Student: The target is a type IV fimbriae assembly protein, with this sequence: MSAMNARQGILSLALKDKPALYSAYMPFVKGGGIFVPTPKRYMLGDEVFLLLTLPDSSERLPVAGKVIWTTPAGAQGNRAAGIGVQFPDGPEGEAVRNKIETLLAGLTTSDKPTHTM

The starting design is a 66-residue minibinder: QRVSDRKARRIIRLLKRKGKRGFRRLFKEFGDDFVVLQLLAQYFGLDDYYISREALKDIIFRHLFQ

How does it sit on the target?

Tutor: All structures and binding effects here are computed predictions, not experimental measurements. A binder loop runs along a target strand, where binder Tyr50 and Ser52 form backbone hydrogen bonds with target Thr70 and Ile68. The binder's Tyr49, Ile51 and Ile59 gather around target Trp69, while Ile59 and Arg62, in its fourth helix, rest against target Phe28.

Student: Take the binder changes Y49I+Y50Q. Tyr49 lies against target Trp69 and Thr71 and hydrogen-bonds to Arg79; Tyr50 contacts target Leu44, Thr70 and Pro72. What happens?

Tutor: Predicted affinity falls, so the start remains the incumbent, our best design so far. The variant has no reliable placement. Losing both rings may cost too much contact in this setting, but neither change can be blamed alone.

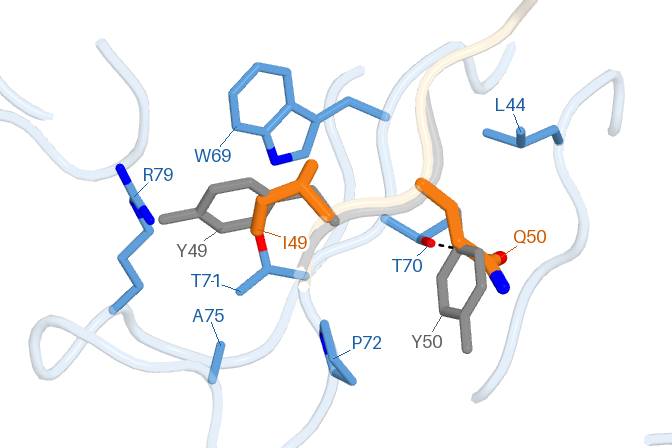
Y49I+Y50Q near target Leu44, Trp69 and Thr71, with old side chains gray, new ones orange and target residues blue. Each close-up shows one of several predicted models, with close polar atoms joined by dashes; the text counts only contacts that most of the models share.

Student: What about L46H+I51F? In the binder loop, Leu46 grazes target Trp69 and Ile51 leans on it.

Tutor: This design is far inferior by the score, and its position on the target is uncertain. Two new rings may be hard to fit beside that tryptophan.

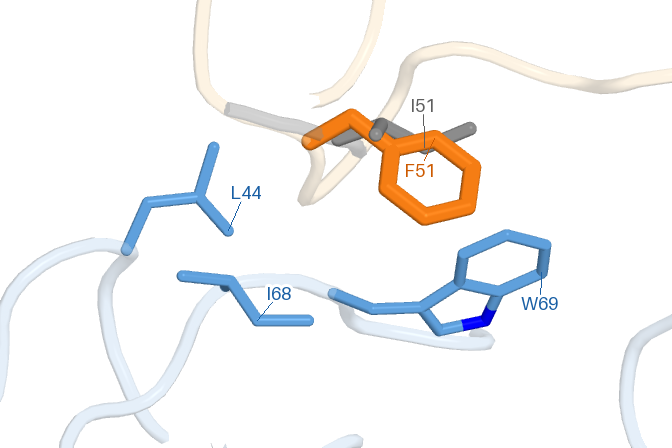
I51F laid onto the earlier design's pose, beside target Leu44, Ile68 and Trp69.

Student: Y49L+D58Q replaces the tyrosine beside target Trp69, Thr71 and Arg79, plus a fourth-helix aspartate that skims target Phe28 and Lys30. How does it fare?

Tutor: Predicted affinity decreases sharply. No dependable arrangement emerges, so there are no contacts to explain the loss.

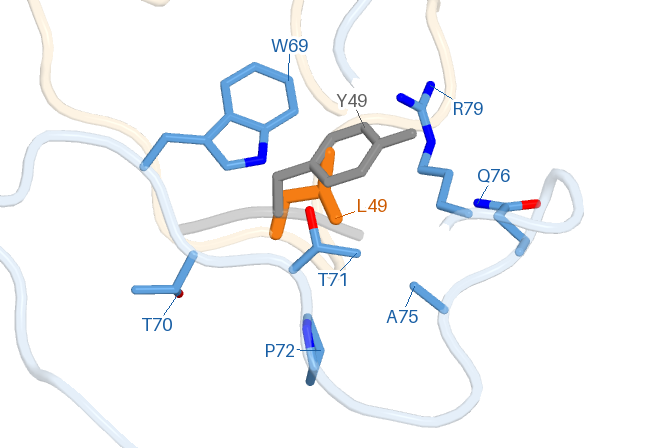
Y49L beside target Trp69, Thr71 and Arg79.

Student: And Y50Q+R62Y? Tyr50 sits against target Leu44, Thr70 and Pro72, and Arg62 against target Phe28.

Tutor: The modelled interface improves, and both changes carry forward. Gln50 keeps the backbone pairing and the contact with target Leu44, adding another hydrogen bond to target Thr70. Tyr62 covers target Pro27 as well as Phe28, and binder Leu46 settles against target Trp69. An aromatic ring plausibly suits that proline and phenylalanine surface, though either change could be responsible.

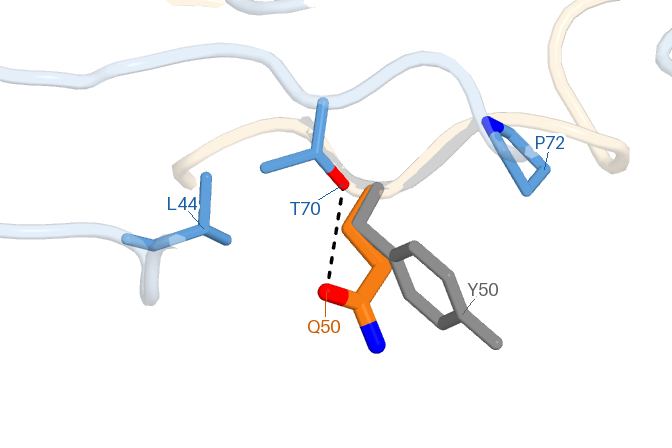
Y50Q beside target Leu44, Thr70 and Pro72.

Student: Then comes S52T+I59L. Ser52 pairs with target Ile68, while Ile59 touches target Phe28, Trp69 and Met117.

Tutor: Predicted affinity rises, making this the incumbent. Thr52 keeps the pairing and also reaches target Leu44, probably through its extra methyl group; its branched shape also tends to favor an extended backbone. Leu59 keeps the same partners. Elsewhere, binder Tyr62 gains target Met117 as binder Leu46 loses it, and binder Tyr49 moves its hydrogen bond from target Arg79 to Gln76, which binder Gly45 releases. The credit belongs to the two changes jointly.

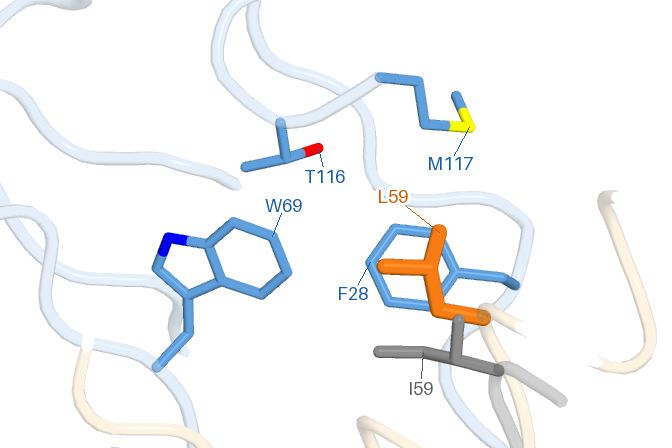
I59L among target Phe28, Trp69 and Met117.

Student: What does G45L+L59R do? Gly45, in the loop, only brushes target Gln76; Leu59 meets target Phe28, Trp69 and Met117.

Tutor: It is predicted to destabilize the complex greatly, and no clear binding mode appears. Arginine would bring a charge into a nonpolar patch, and leucine may restrict a backbone shape that glycine allows.

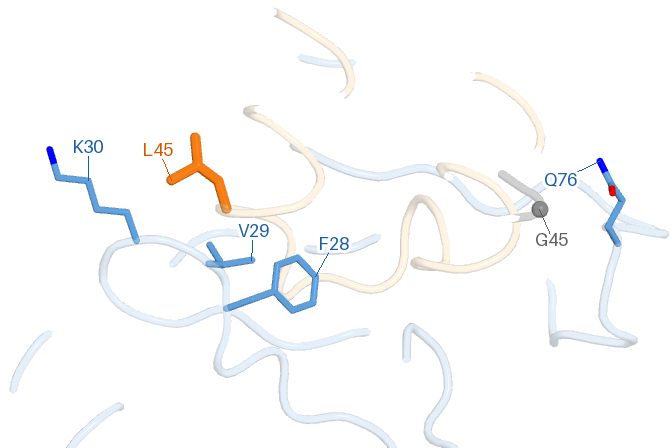
G45L laid onto the earlier design's pose, near target Phe28, Val29, Lys30 and Gln76.

Student: Consider Q50V+Y62I. Gln50 touches target Leu44 and pairs with Thr70; Tyr62 spans target Pro27, Phe28 and Met117.

Tutor: Predicted affinity falls steeply, with no trustworthy placement. Valine cannot form side-chain hydrogen bonds, and isoleucine lacks tyrosine's broad face, so either might contribute.

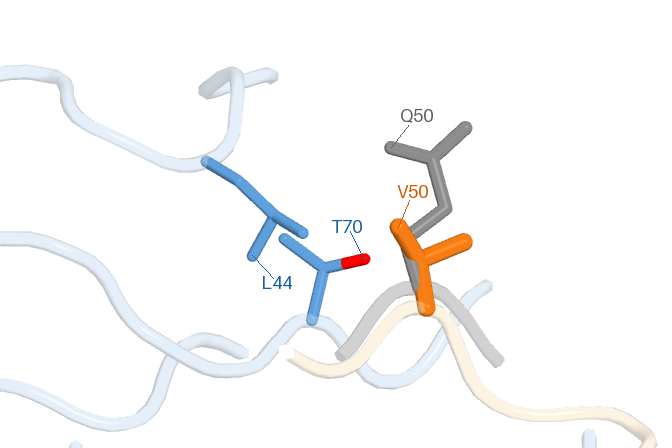
Q50V beside target Leu44 and Thr70.

Student: How about F34P+Y49I? Phe34, in the third helix, has no lasting target contact. Tyr49 touches target Trp69, Thr71, Pro72 and Ala75 and bonds to the Gln76 backbone.

Tutor: This design is superior by the score and becomes the incumbent. Pro34 stays off the interface, and Ile49 holds just target Trp69 and Thr71. Binder Gly45 gains a backbone hydrogen bond to target Arg79, binder Asp48 reaches target Ala75, and binder Gln50 regains its extra bond to target Thr70, although binder Leu59 leaves target Trp69. The smaller isoleucine may let the loop settle, or proline may act indirectly. Y49I+Y50Q lowers predicted affinity in the starting design, yet both are present here, so context seems to matter.

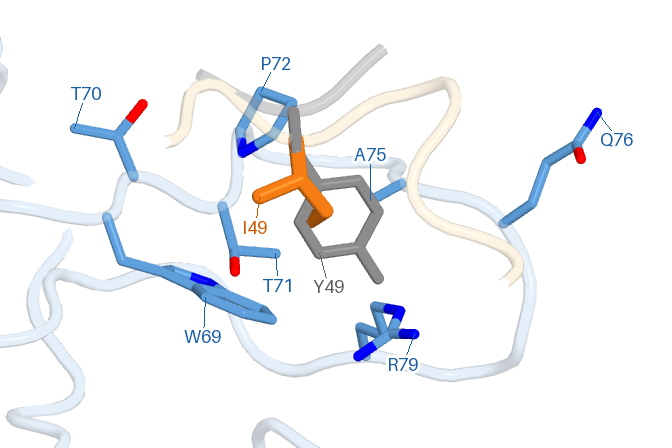
Y49I near target Trp69, Thr71, Gln76 and Arg79.

Student: K7R+D47A alters a first-helix lysine and a loop aspartate, neither in steady contact with the target. What follows?

Tutor: Predicted affinity is about the same, and the incumbent stays. The new residues do not engage the target either, which probably explains the tolerance.

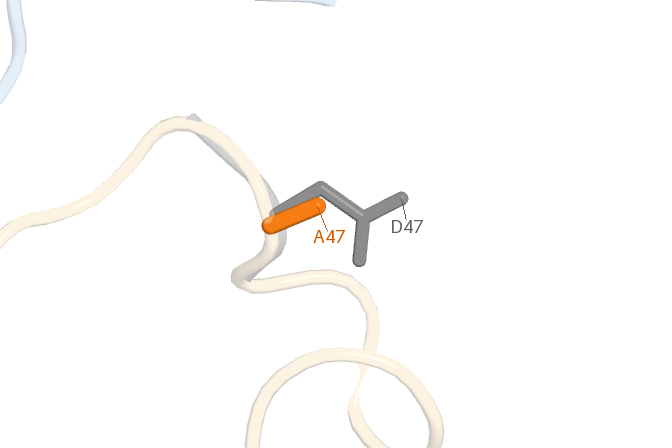
D47A, with no target residue near enough to draw.

Student: And I49Y+T52S, restoring two starting residues? Ile49 contacts target Trp69 and Thr71; Thr52 contacts target Leu44 and Ile68.

Tutor: The modelled interface deteriorates markedly. Ser52 keeps its backbone pairing but loses target Leu44. Tyr49 adds target Pro72 and Ala75, yet binder Gly45 and Asp48 lose their hydrogen bonds to target Arg79 and Gln76. The larger ring may gain contacts at its neighbors' expense, though the missing methyl group could matter too.

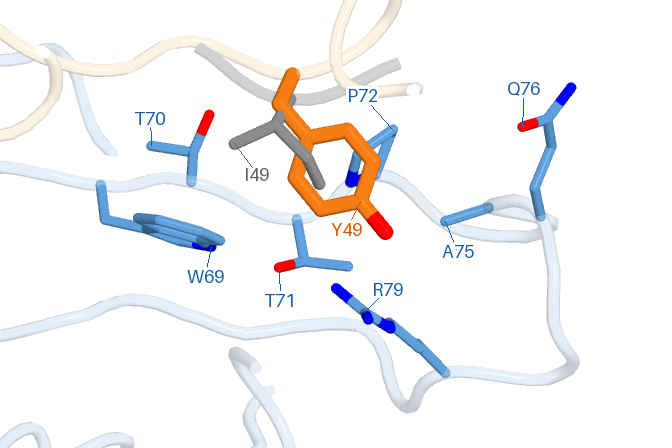
I49Y near target Trp69, Thr71, Pro72 and Ala75.

Student: In R25K+D48G, Arg25 of the second helix has no regular target partner, while Asp48 touches target Pro72 and Ala75 and bonds to the Gln76 backbone. The result?

Tutor: It is level by the score, so neither change is kept. Lys25 remains uninvolved, and Gly48 only skims target Thr70 and Pro72, while binder Leu59 picks up target Met117. The aspartate's contacts appear dispensable, perhaps because a hydrogen bond to the target merely replaces one to water.

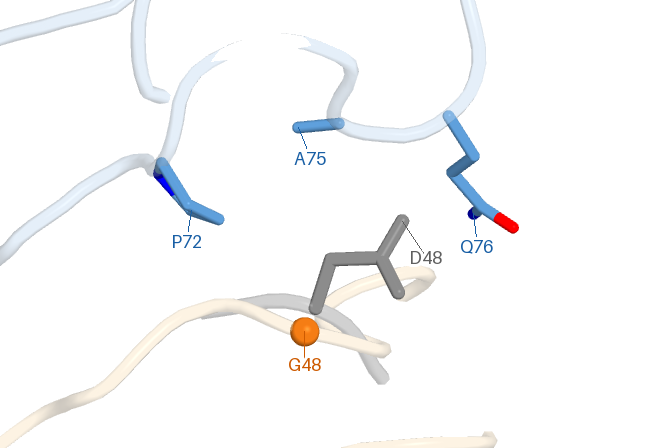
D48G beside target Pro72, Ala75 and Gln76.

Student: L46F+I51M changes two loop residues that both lean on target Trp69. How does that compare?

Tutor: Predicted affinity decreases. Both replacements still touch the tryptophan, and Phe46 adds target Arg79, but binder Gln50 loses target Leu44. Bulkier or longer side chains may shift the loop along the strand.

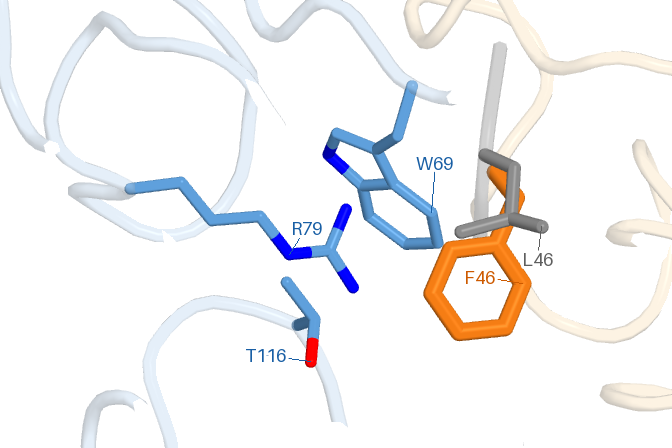
L46F near target Trp69, Arg79 and Thr116.

Student: What of L46K+Y62L? Leu46 rests on target Trp69, and Tyr62 on target Pro27, Phe28 and Met117.

Tutor: The pair is predicted to destabilize the complex strongly. Lys46 keeps target Trp69 and bonds to the target's Thr116 backbone, but sits near the positive charge of target Arg79. Leu62 retains only target Phe28. Charge repulsion and reduced coverage are both plausible causes.

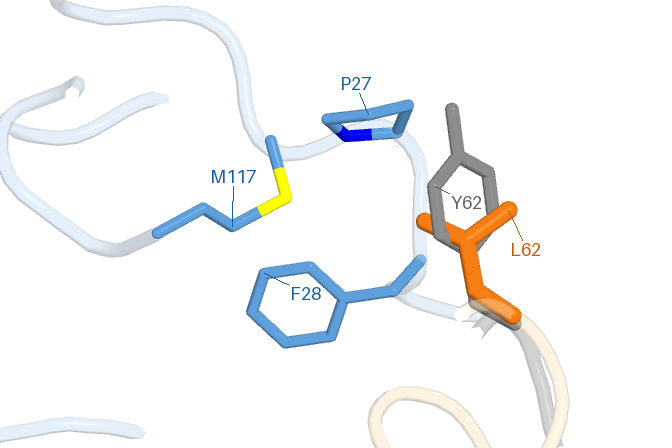
Y62L beside target Pro27, Phe28 and Met117.

Student: Suppose the design is I49Y+T52K, replacing the isoleucine on target Trp69 and Thr71 and the threonine on target Leu44 and Ile68.

Tutor: It is far inferior by the score and cannot be placed with confidence. A long, charged lysine seems ill suited to those two nonpolar partners, and tyrosine may again disturb the loop.

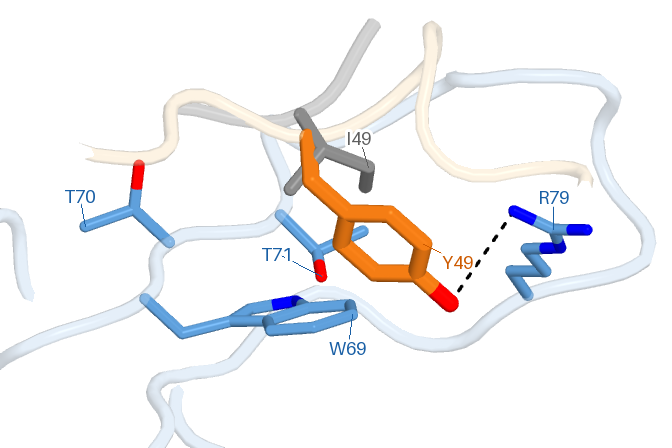
I49Y beside target Trp69, Thr70, Thr71 and Arg79.

Student: I49Y+Y62R replaces that same isoleucine, along with the tyrosine covering target Pro27, Phe28 and Met117. What happens?

Tutor: Predicted affinity falls a long way. Tyr49 bonds to target Arg79, while Arg62 keeps target Pro27 and Phe28, loses Met117 and bonds to the target's Thr108 backbone. Binder Gly45 and Asp48 lose their hydrogen bonds, just as with I49Y+T52S. That repetition suggests Tyr49 unsettles the loop, although it is never changed alone.

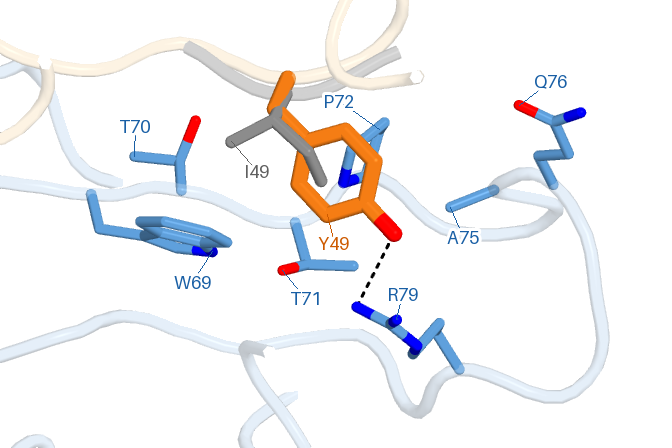
I49Y near target Trp69, Thr71, Ala75 and Arg79.

Student: And D48S+Y62L? Asp48 meets target Pro72, Ala75 and Gln76; Tyr62 meets target Pro27, Phe28 and Met117.

Tutor: The modelled interface deteriorates severely. Ser48 makes only glancing contacts, and Leu62 holds only target Met117. Binder Leu46 and Ala55 also come away from target Trp69 and Ile68, respectively. Since R25K+D48G tolerates losing the aspartate, the missing tyrosine is the likelier cause.

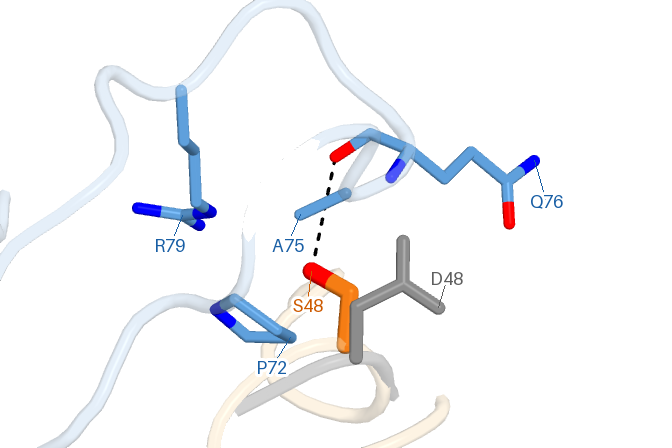
D48S near target Pro72, Ala75, Gln76 and Arg79.

Student: How does I51V+D58M fare? Ile51 touches target Trp69, and in the incumbent Asp58 bonds to the backbone of target Lys30.

Tutor: Predicted affinity decreases. Val51 still reaches the tryptophan, but Met58 loses the hydrogen bond and merely brushes target Phe28. That lost bond or valine's smaller surface could account for it.

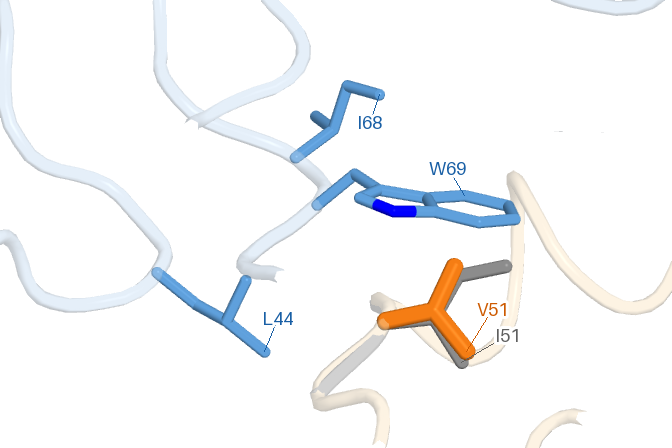
I51V beside target Leu44, Ile68 and Trp69.

Student: Consider I49F+Q50Y. Ile49 lies on target Trp69 and Thr71, while Gln50 touches target Leu44 and bonds to Thr70.

Tutor: The design is inferior by the score. Phe49 adds target Arg79, and Tyr50 adds target Pro72 but keeps only the backbone bond to Thr70. Binder Gly45 loses target Arg79, and binder Leu46 loses target Trp69. Once more, a ring at position 49 may displace neighboring contacts.

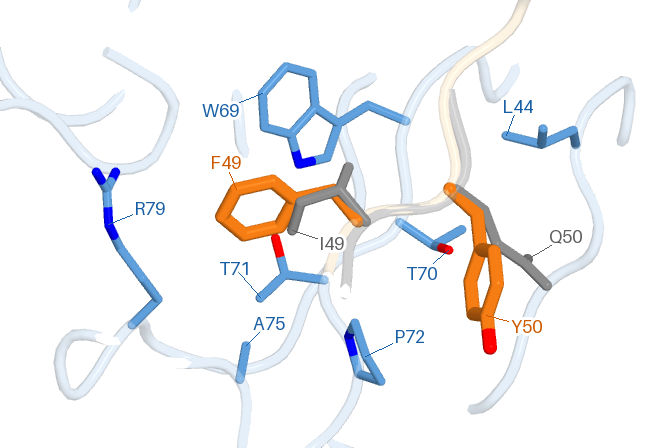
I49F+Q50Y near target Leu44, Trp69, Thr70, Pro72 and Arg79.

Student: V35E+L39I changes two third-helix residues without persistent target contacts. What is the effect?

Tutor: Predicted affinity is essentially unchanged, and the incumbent stays. Binder Leu59 gains target Met117, but both new residues remain outside the interface, which is probably why they matter little.

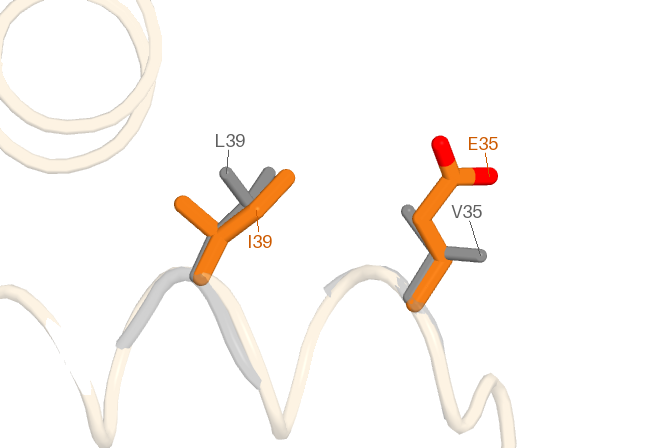
V35E+L39I, with no target residue close enough to show.

Student: Which design is best overall?

Tutor: The one carrying F34P+Y49I+Y50Q+S52T+I59L+R62Y. It is far superior to the start by the score, and its interface is predicted with confidence. Its sequence is: QRVSDRKARRIIRLLKRKGKRGFRRLFKEFGDDPVVLQLLAQYFGLDDIQITREALKDLIFYHLFQ

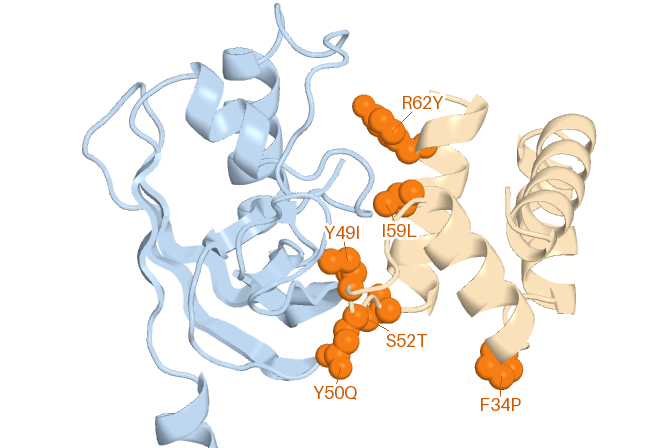
The whole final complex, with the target pale blue, the binder pale orange and side chains that differ from the start as orange spheres.

Student: So what does this target want from a binder?

Tutor: The predictions favor a loop that pairs its backbone with target Thr70 and Ile68 through binder positions 50 and 52. Glutamine at 50 offers an extra hydrogen bond, and threonine at 52 a small nonpolar contact with target Leu44. Around target Trp69 they favor aliphatic side chains, the binder's Leu46, Ile49 and Ile51, with binder Gly45 bonding to target Arg79. In the fourth helix they favor Leu59 against target Phe28, Asp58 bonding to the target's Lys30 backbone, and the broad ring of Tyr62 across target Pro27, Phe28 and Met117.

They argue against rings at binder positions 46, 49 and 51, positive charges at 46, 52 and 59, and giving up the tyrosine at 62. Positions 47 and 48 and several sites off the interface look more tolerant. Because the changes come in pairs, each preference is an inference, and a side chain is best judged by what happens to its neighbors' contacts as well as its own.